Interviewer: This site mixes exposed aromatic and aliphatic side chains with arginines and polar amides, so a binder has to cover greasy surface without stranding charges or hydrogen-bonding groups. The target is a single-stranded DNA-binding protein from a Saprospiraceae bacterium, and the binder is a nanobody.

Target: MVSFKNKVQLIGYIGQEVQLRKLNNGTSVATISLATNNSYKKANGEVVKTTDWHTLIAWGRTAELFHELTGKGKQVAICGQLRYNTYNDKNGKPQRTTQIFVQEFLVLSPADKHSSK

Starting nanobody: QVQLVESGGGLVQAGGSLRLSCAASGNISNPQDVGWYRQTPGSQRELVATIGAKDLDTAGNTNYVDSVKGRFTISGDNAKNTVYLQMSSLKPEDTAVYYCNLITYDDDEDDYYDYWGQGTQVTVSS

Predicted structure:
């Protein structure tokens, strides 16, 4: 399902092994760390490079495919939705985390021909 | 909105015991799975124990990571919206931040929701 109200597209690199877990009802959940790299030039000519890290969550068949088809260092394009989780820290202050729930993905890295032999 | 609050962590000597609690508040509809996970700095969060949300009172349908089998027990009390982790025979490698996790399913949106607490530190000294 695609909605203009909440739509995210990212292209980046998988930063850690994709964690796959199975719930007691048999549904799979995948947690993915995605890096997006950025650079800009300051007025003095200095190039600044930054990396943003995103937490991706996938459910069901998408989770299984993400785990099977991707891994650390693979480049992917994803489409999904922003979701926020709110909790209070040990000092009672509200904190918020951001997750991206993956609806679709595409592997952009070439297949590893050495493993197919 | 659901909130999870862990408690019961602390410093304990090797061979000791702790009981972690996770109290849930807010409108909890259609819970699916509840569990404990742990994380050390520089590592990914790992499963410790999970239990089906419908099995909290019976301690059925549980899953444990091999390293804690026989030492840790997950349980719950539906009347109190609370899940517990009884930790016994603690080892220094059990040192981590322990997180409570709740997974719900929204029938109207046909979506899962994943909730986490803030974590509680468990430190096991040798």
């Amino acid at each position: 399902m695609v909605s203009f109200k909440n739509k995210v597209q990212l292209i980046g690199y998988i930063g850690q092994e994709v964690q796959l877990r199975k719930l007691n009802n048999g549904t799979s959940v995948a947690t993915i760390s995605l890096a997006t790299n950025n650079s800009y030039k300051k007025a003095n000519g200095e190039v600044v490079k930054t990396t943003d890290w995103h937490t991706l969550i996938a459910w069901g068949r998408t989770a299984e495919l993400f785990h099977e088809l991707t891994g650390k260092g693979k480049q992917v394009a994803i489409c999904g939705q922003l979701r926020y989780n709110t909790y209070n820290d040990k000092n009672g202050k509200p904190q918020r985390t951001t997750q991206i729930f993956v609806q679709e993905f595409l592997v952009l890295s070439p297949a590893d021909k050495h493993s197919s032999k | 909105q659901v909130q999870l609050v862990e408690s019961g962590g602390g410093l304990v000597q090797a061979g000791g015991s702790l009981r972690l609690s996770c109290a849930a508040s807010g409108n909890i509809s259609n819970p699916q799975d509840v569990g404990w996970y742990r994380q050390t700095p520089g590592s990914q969060r790992e499963l410790v124990a999970t239990i089906g949300a419908k099995d909290l009172d019976t301690a059925g349908n549980t899953n444990y990571v091999d390293s804690v089998k026989g030492r840790f027990t997950i349980s719950g009390d539906n009347a109190k919206n609370t899940v517990y982790l009884q930790m016994s025979s603690l080892k220094p490698e059990d040192t981590a931040v322990y997180y409570c996790n709740l997974i719900t399913y929204d029938d109207d949106e046909d979506d899962y929701y994943d909730y986490w607490g803030q974590g509680t530190q468990v430190t096991v000294s040798s």

Designer: Every structure and outcome here is a computed view of the interface, with nothing measured in a lab. Numbering runs sequentially along each chain, without antibody conventions. Mutated residues are always the binder's, and the partners they touch are the target's.

Interviewer: In CDR3, Y112 hydrogen-bonds to T27, rests against W59 and meets R83 through its backbone. Should I worry that Y112->I wrecks binding?

Designer: No, it is predicted to enhance it. Isoleucine settles among V29, I57, W59 and F101, a hydrophobic patch that probably suits it, although the T27 bond goes. This mutant becomes the working design.

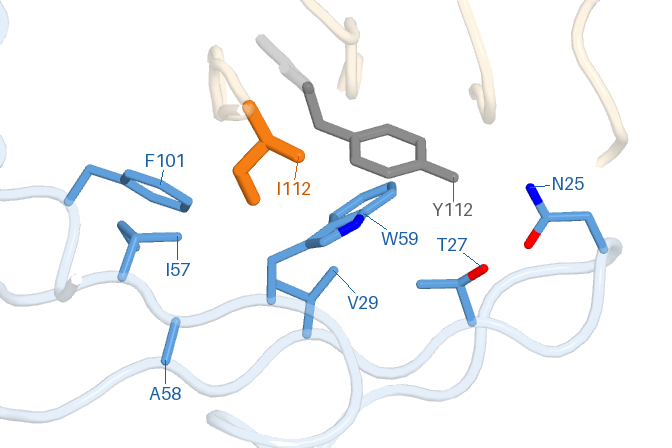
Y112->I near target T27, V29, I57, W59 and F101, with the old side chain gray, the new orange and the target blue. The close-ups each come from a single predicted structure, whose polar contacts are dashed; the discussion ignores those that don't recur across predictions.

Interviewer: D111 in CDR3 forms a salt bridge with R83 and touches F101. Does D111->R improve, impair or maintain predicted binding?

Designer: It likely impairs it severely, and no reliable complex emerges. Replacing an attraction with two neighboring positive charges is the probable cause.

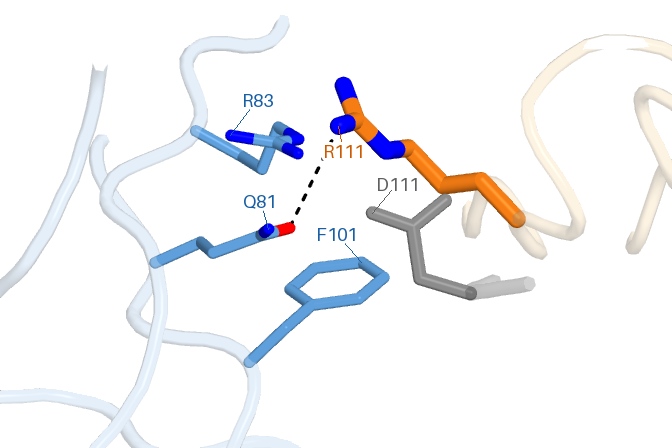
D111->R beside target Q81, R83 and F101.

Interviewer: Y105 leans on W59 and Y115 on N85, while D111 holds R83. Is the CDR3 mutant with Y105->H, D111->H and Y115->N predicted to grip more tightly?

Designer: Seemingly not; its predicted grip loosens. H105 keeps W59, H111 trades the salt bridge for hydrogen bonds to Q81 and R83, and N115 has no lasting partner. The binder's N-terminus also lets go of N85 and Y87. The lost charge pair may matter, but the mutations are confounded.

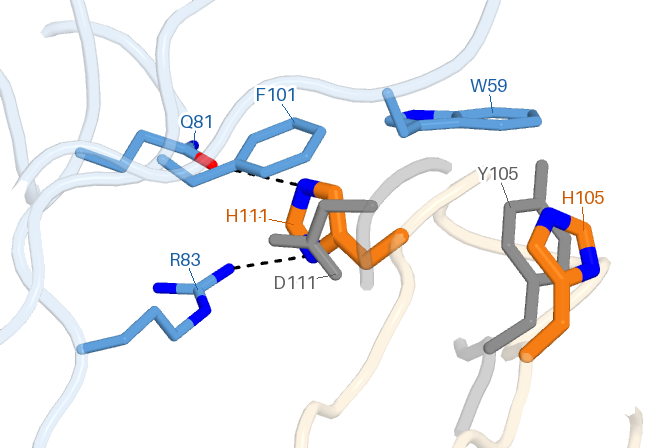
D111->H and Y105->H with target W59, Q81, R83 and F101.

Interviewer: N101 in CDR3 hydrogen-bonds to R21, and Y115 lies against N85. Is weaker binding predicted for N101->S with Y115->N?

Designer: Yes, much weaker binding is predicted, with no trustworthy placement. Serine may be too short to reach R21, though losing the tyrosine ring could also contribute.

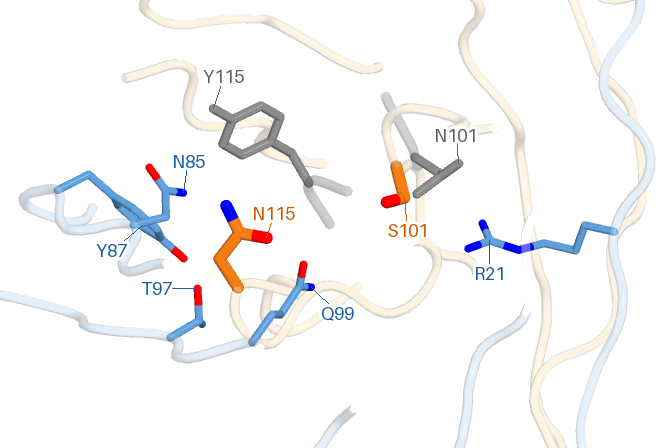
N101->S and Y115->N overlaid on the working design's pose, near target R21, N85 and Y87.

Interviewer: If I introduce only Y105->H, at that W59 contact, does binding go down?

Designer: No, it holds about steady in the prediction. Histidine still lies against W59, so a smaller ring appears sufficient. That points to the other mutations in the earlier triple mutant. The working design keeps Y105.

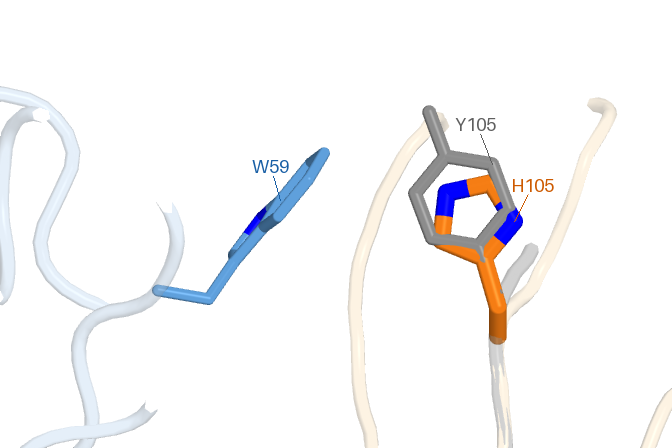
Y105->H beside target W59.

Interviewer: V34 in CDR1 has no stable partner. D114 in CDR3 pairs with R21, touches I57 and bonds to Q99 through its backbone. Should V34->Y with D114->F worry me?

Designer: No, binding should improve by the prediction. The pose shifts, F114 covers V29 and I57, Y34 grazes R21, and the binder's Q32 gains contact with L23 and N25. Burying nonpolar surface may outweigh the lost salt bridge, though neither mutation is isolated. Both join the working design.

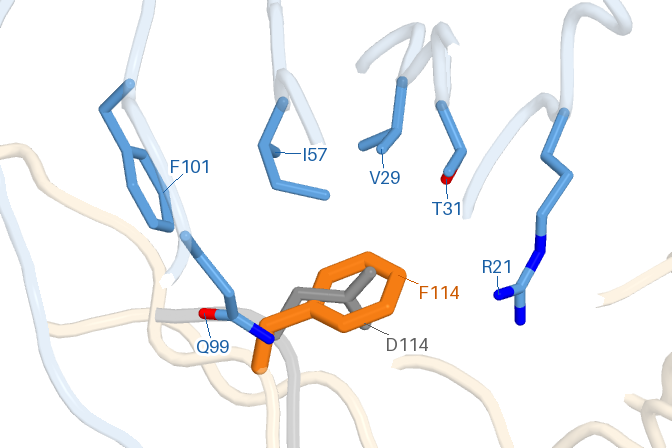
D114->F among target R21, V29, I57 and Q99.

Interviewer: D55 in CDR2 just brushes N24, and I112 sits against V29, W59 and F101. What is your estimate for D55->Y with I112->Y?

Designer: They are predicted to maintain binding. Y55 rests on N24, while Y112 contacts L23 and W59 and hydrogen-bonds to N25 and T27. The binder's Q32 loses its recent contacts, so gains and losses may cancel. Neither mutation is kept.

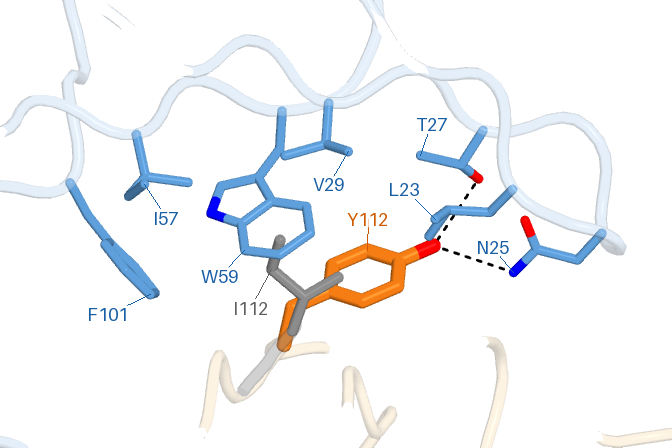
I112->Y among target L23, N25, T27, V29 and W59.

Interviewer: K54 in CDR2 touches N24. In CDR3, I103 nestles against R21, L23 and V29, and Y105 against W59. Do K54->E, I103->F and Y105->P tighten the modelled hold?

Designer: Seemingly not; the predicted hold is far looser, and the model cannot settle on an arrangement. Phenylalanine could crowd its niche, proline could distort the loop, or the charge reversal could hurt.

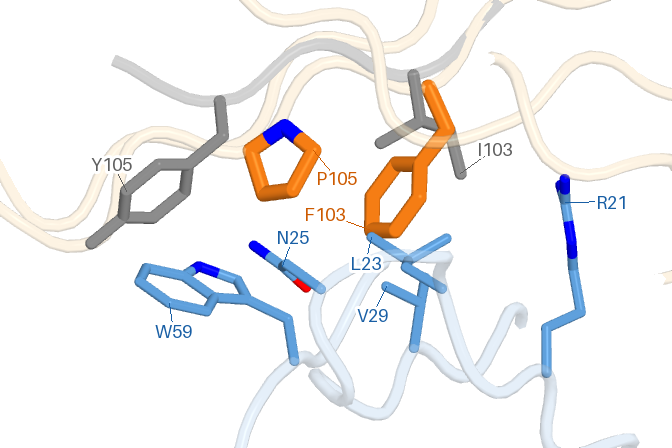
I103->F and Y105->P overlaid on the working design's pose, near target R21, L23, V29 and W59.

Interviewer: G52 in CDR2 skims N24. I112 and F114 cover the patch around V29, with the I112 backbone bonded to R83. Is the mutant with G52->M, I112->P and F114->K expected to bind less well?

Designer: Yes, far weaker binding is predicted, without a credible complex. Lysine brings charge to a greasy surface, and proline lacks a backbone NH, so either might be responsible, as might methionine's bulk.

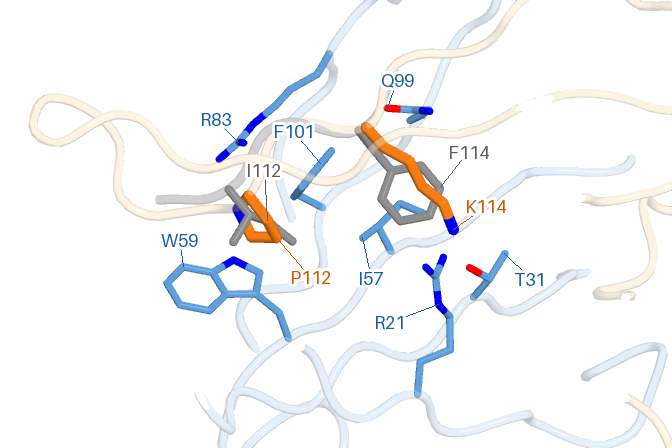
F114->K and I112->P overlaid on the working design's pose, near target I57, W59, R83 and F101.

Interviewer: T50 in CDR2 lies against R21, and Y115 now only grazes N85. If I introduce T50->I and Y115->I, does binding drop?

Designer: Yes, it drops sharply in the prediction, leaving no dependable pose. A larger, nonpolar group may sit badly beside R21, but these modest contacts don't really explain the size of the loss.

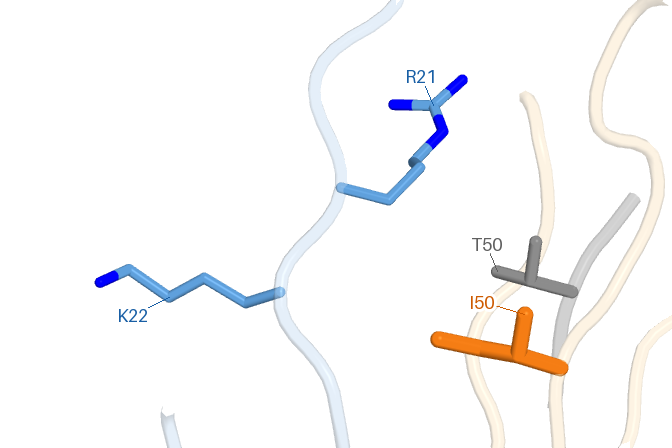
T50->I near target R21 and K22.

Interviewer: Within CDR3, Y105 leans on W59, D110 brushes it, and I112 occupies the hydrophobic patch. Might Y105->R, D110->E and I112->T wreck binding?

Designer: Yes, binding is predicted to worsen greatly, and the nanobody finds no convincing position. Threonine offers less nonpolar surface and arginine removes a ring beside W59, plausible costs that can't be separated here.

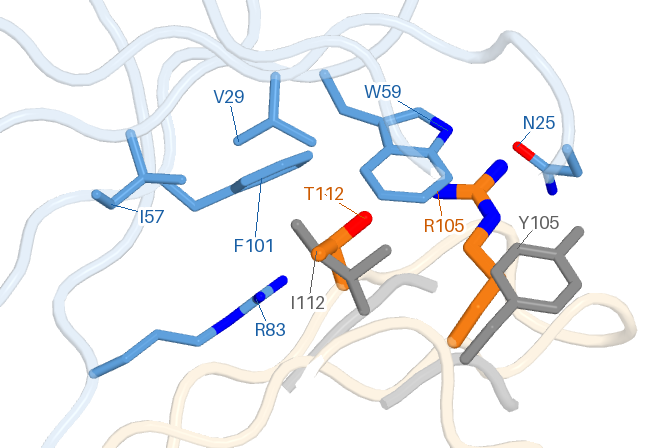
I112->T and Y105->R near target V29, I57, W59 and F101.

Interviewer: S29 in CDR1 makes no sustained contact, I112 meets V29, W59 and F101, and Y115 skims N85. How do you rate S29->F, I112->Y and Y115->R together?

Designer: They are expected to improve binding. Y112 hydrogen-bonds to N25 and T27 and rests on W59, which the binder's I103 and F114 now also reach. F29 remains without a partner and R115 only skims N85. Similar tyrosine contacts accompanied no gain earlier, so contacts alone don't explain this. The working design takes all three.

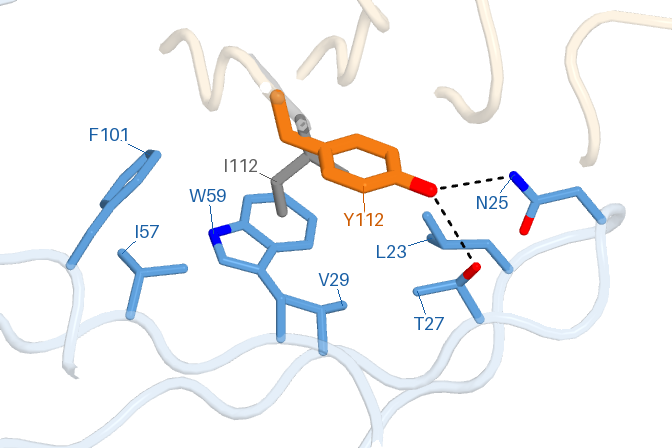
I112->Y with target N25, T27, V29 and W59.

Interviewer: G52 and D55 lie at the edge of N24, and R115 at the edge of N85. Is the mutant with G52->N, D55->Y and R115->Y predicted to hold on more tightly?

Designer: Seemingly not; its modelled grip loosens a great deal. N52 presses against N24, Y55 has no lasting contact, and Y115 grazes N85. The binder's framework loses hydrogen bonds from N61 to N24 and from Q3 to N88. Crowding near N24 is possible, but so is the loss of R115.

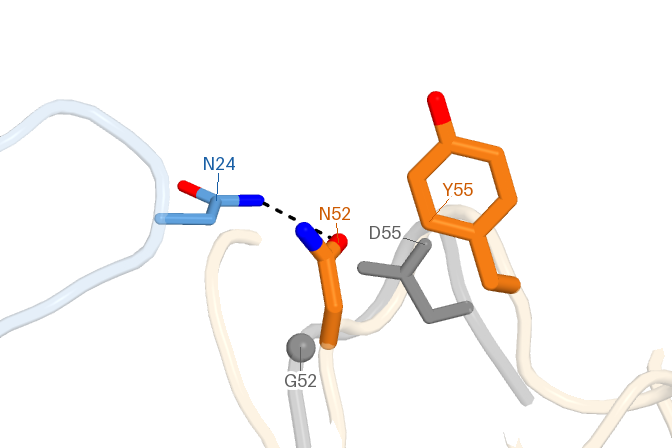
G52->N and D55->Y around target N24.

Interviewer: Y112 again bonds to N25, T27 and R83 and rests on W59. Would you anticipate a fall in predicted binding with Y112->G?

Designer: Yes, far weaker binding is predicted, with no well-defined complex. Tyrosine and isoleucine both serve here, so the position probably needs a substantial side chain against W59. Glycine may also loosen the loop.

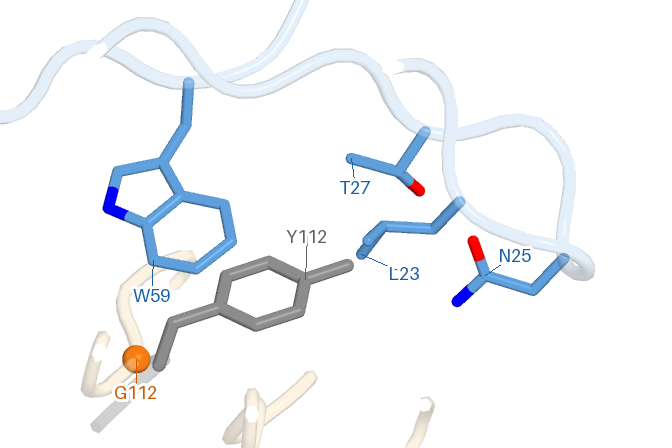
Y112->G near target L23, N25, T27 and W59.

Interviewer: Y34 has a backbone hydrogen bond to R21, and G52 brushes N24. If I introduce Y34->I and G52->D, does binding go down?

Designer: Yes, it is predicted to drop. I34 merely grazes R21, while D52 hydrogen-bonds to N24. The binder's D33 gains a salt bridge with R21 but loses its bond to the N24 backbone. The new polar contacts apparently don't repay those displaced.

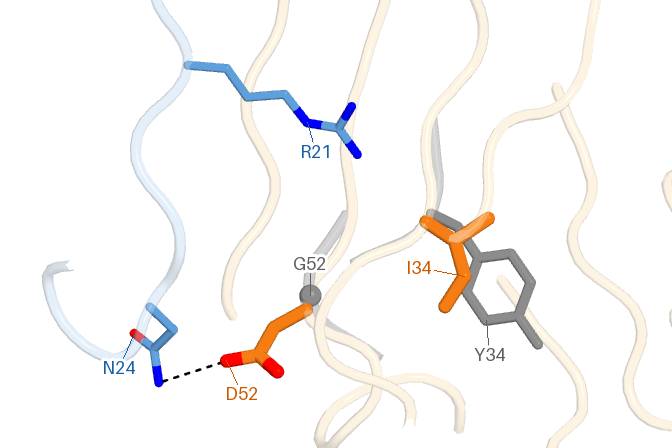
G52->D and Y34->I near target R21 and N24.

Interviewer: Q32 in CDR1 hydrogen-bonds to N25. Should I be worried about Q32->Y?

Designer: Yes, predicted binding worsens drastically, and no placement is persuasive. A bulky ring probably cannot reproduce the flexible amide's fit against this loop.

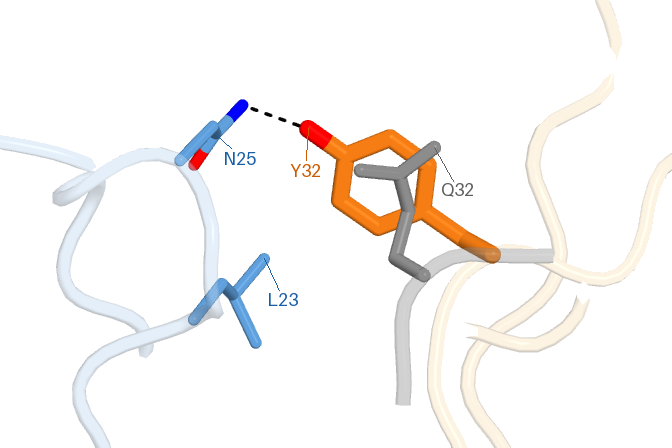
Q32->Y beside target L23 and N25.

Interviewer: Which design comes out best overall?

Designer: The one carrying S29->F, V34->Y, D114->F and Y115->R, with Y112 restored. It is predicted to bind far better than the start, though confidence in its interface is only moderate.

Final nanobody: QVQLVESGGGLVQAGGSLRLSCAASGNIFNPQDYGWYRQTPGSQRELVATIGAKDLDTAGNTNYVDSVKGRFTISGDNAKNTVYLQMSSLKPEDTAVYYCNLITYDDDEDDYYFRWGQGTQVTVSS

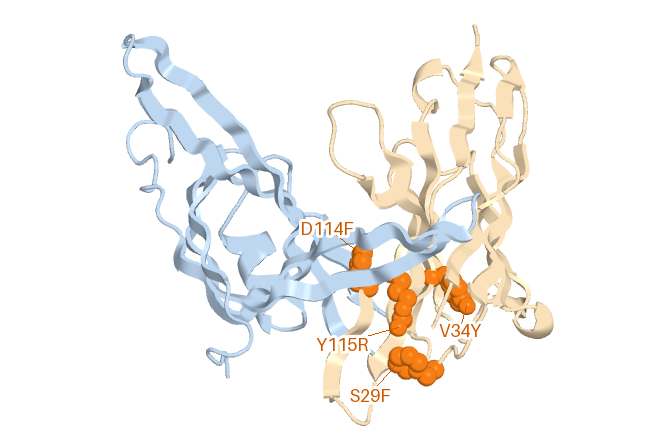
The final complex, with the target pale blue, the binder pale orange and side chains differing from the start as orange spheres.

Interviewer: What does this target want from a binder?

Designer: The predictions favor hydrophobic CDR3 side chains over the target's L23, V29, I57 and W59: isoleucine at binder position 103, tyrosine or isoleucine at 112, and phenylalanine at 114. Position 105 accepts tyrosine or histidine. Around that core, they favor the binder's acidic D111 facing R83, its Q32 amide facing N25, and its N101 and Y34 near R21. Framework contacts with the target's Q19, Y87 and N88 extend the interface.

The clearest things to avoid are a positive charge at 111, glycine at 112 and tyrosine at 32. Every mutant that enlarges G52 or puts proline in CDR3 is also predicted to bind worse, although those mutations, like the ones at 101, 103 and 114, always come with others.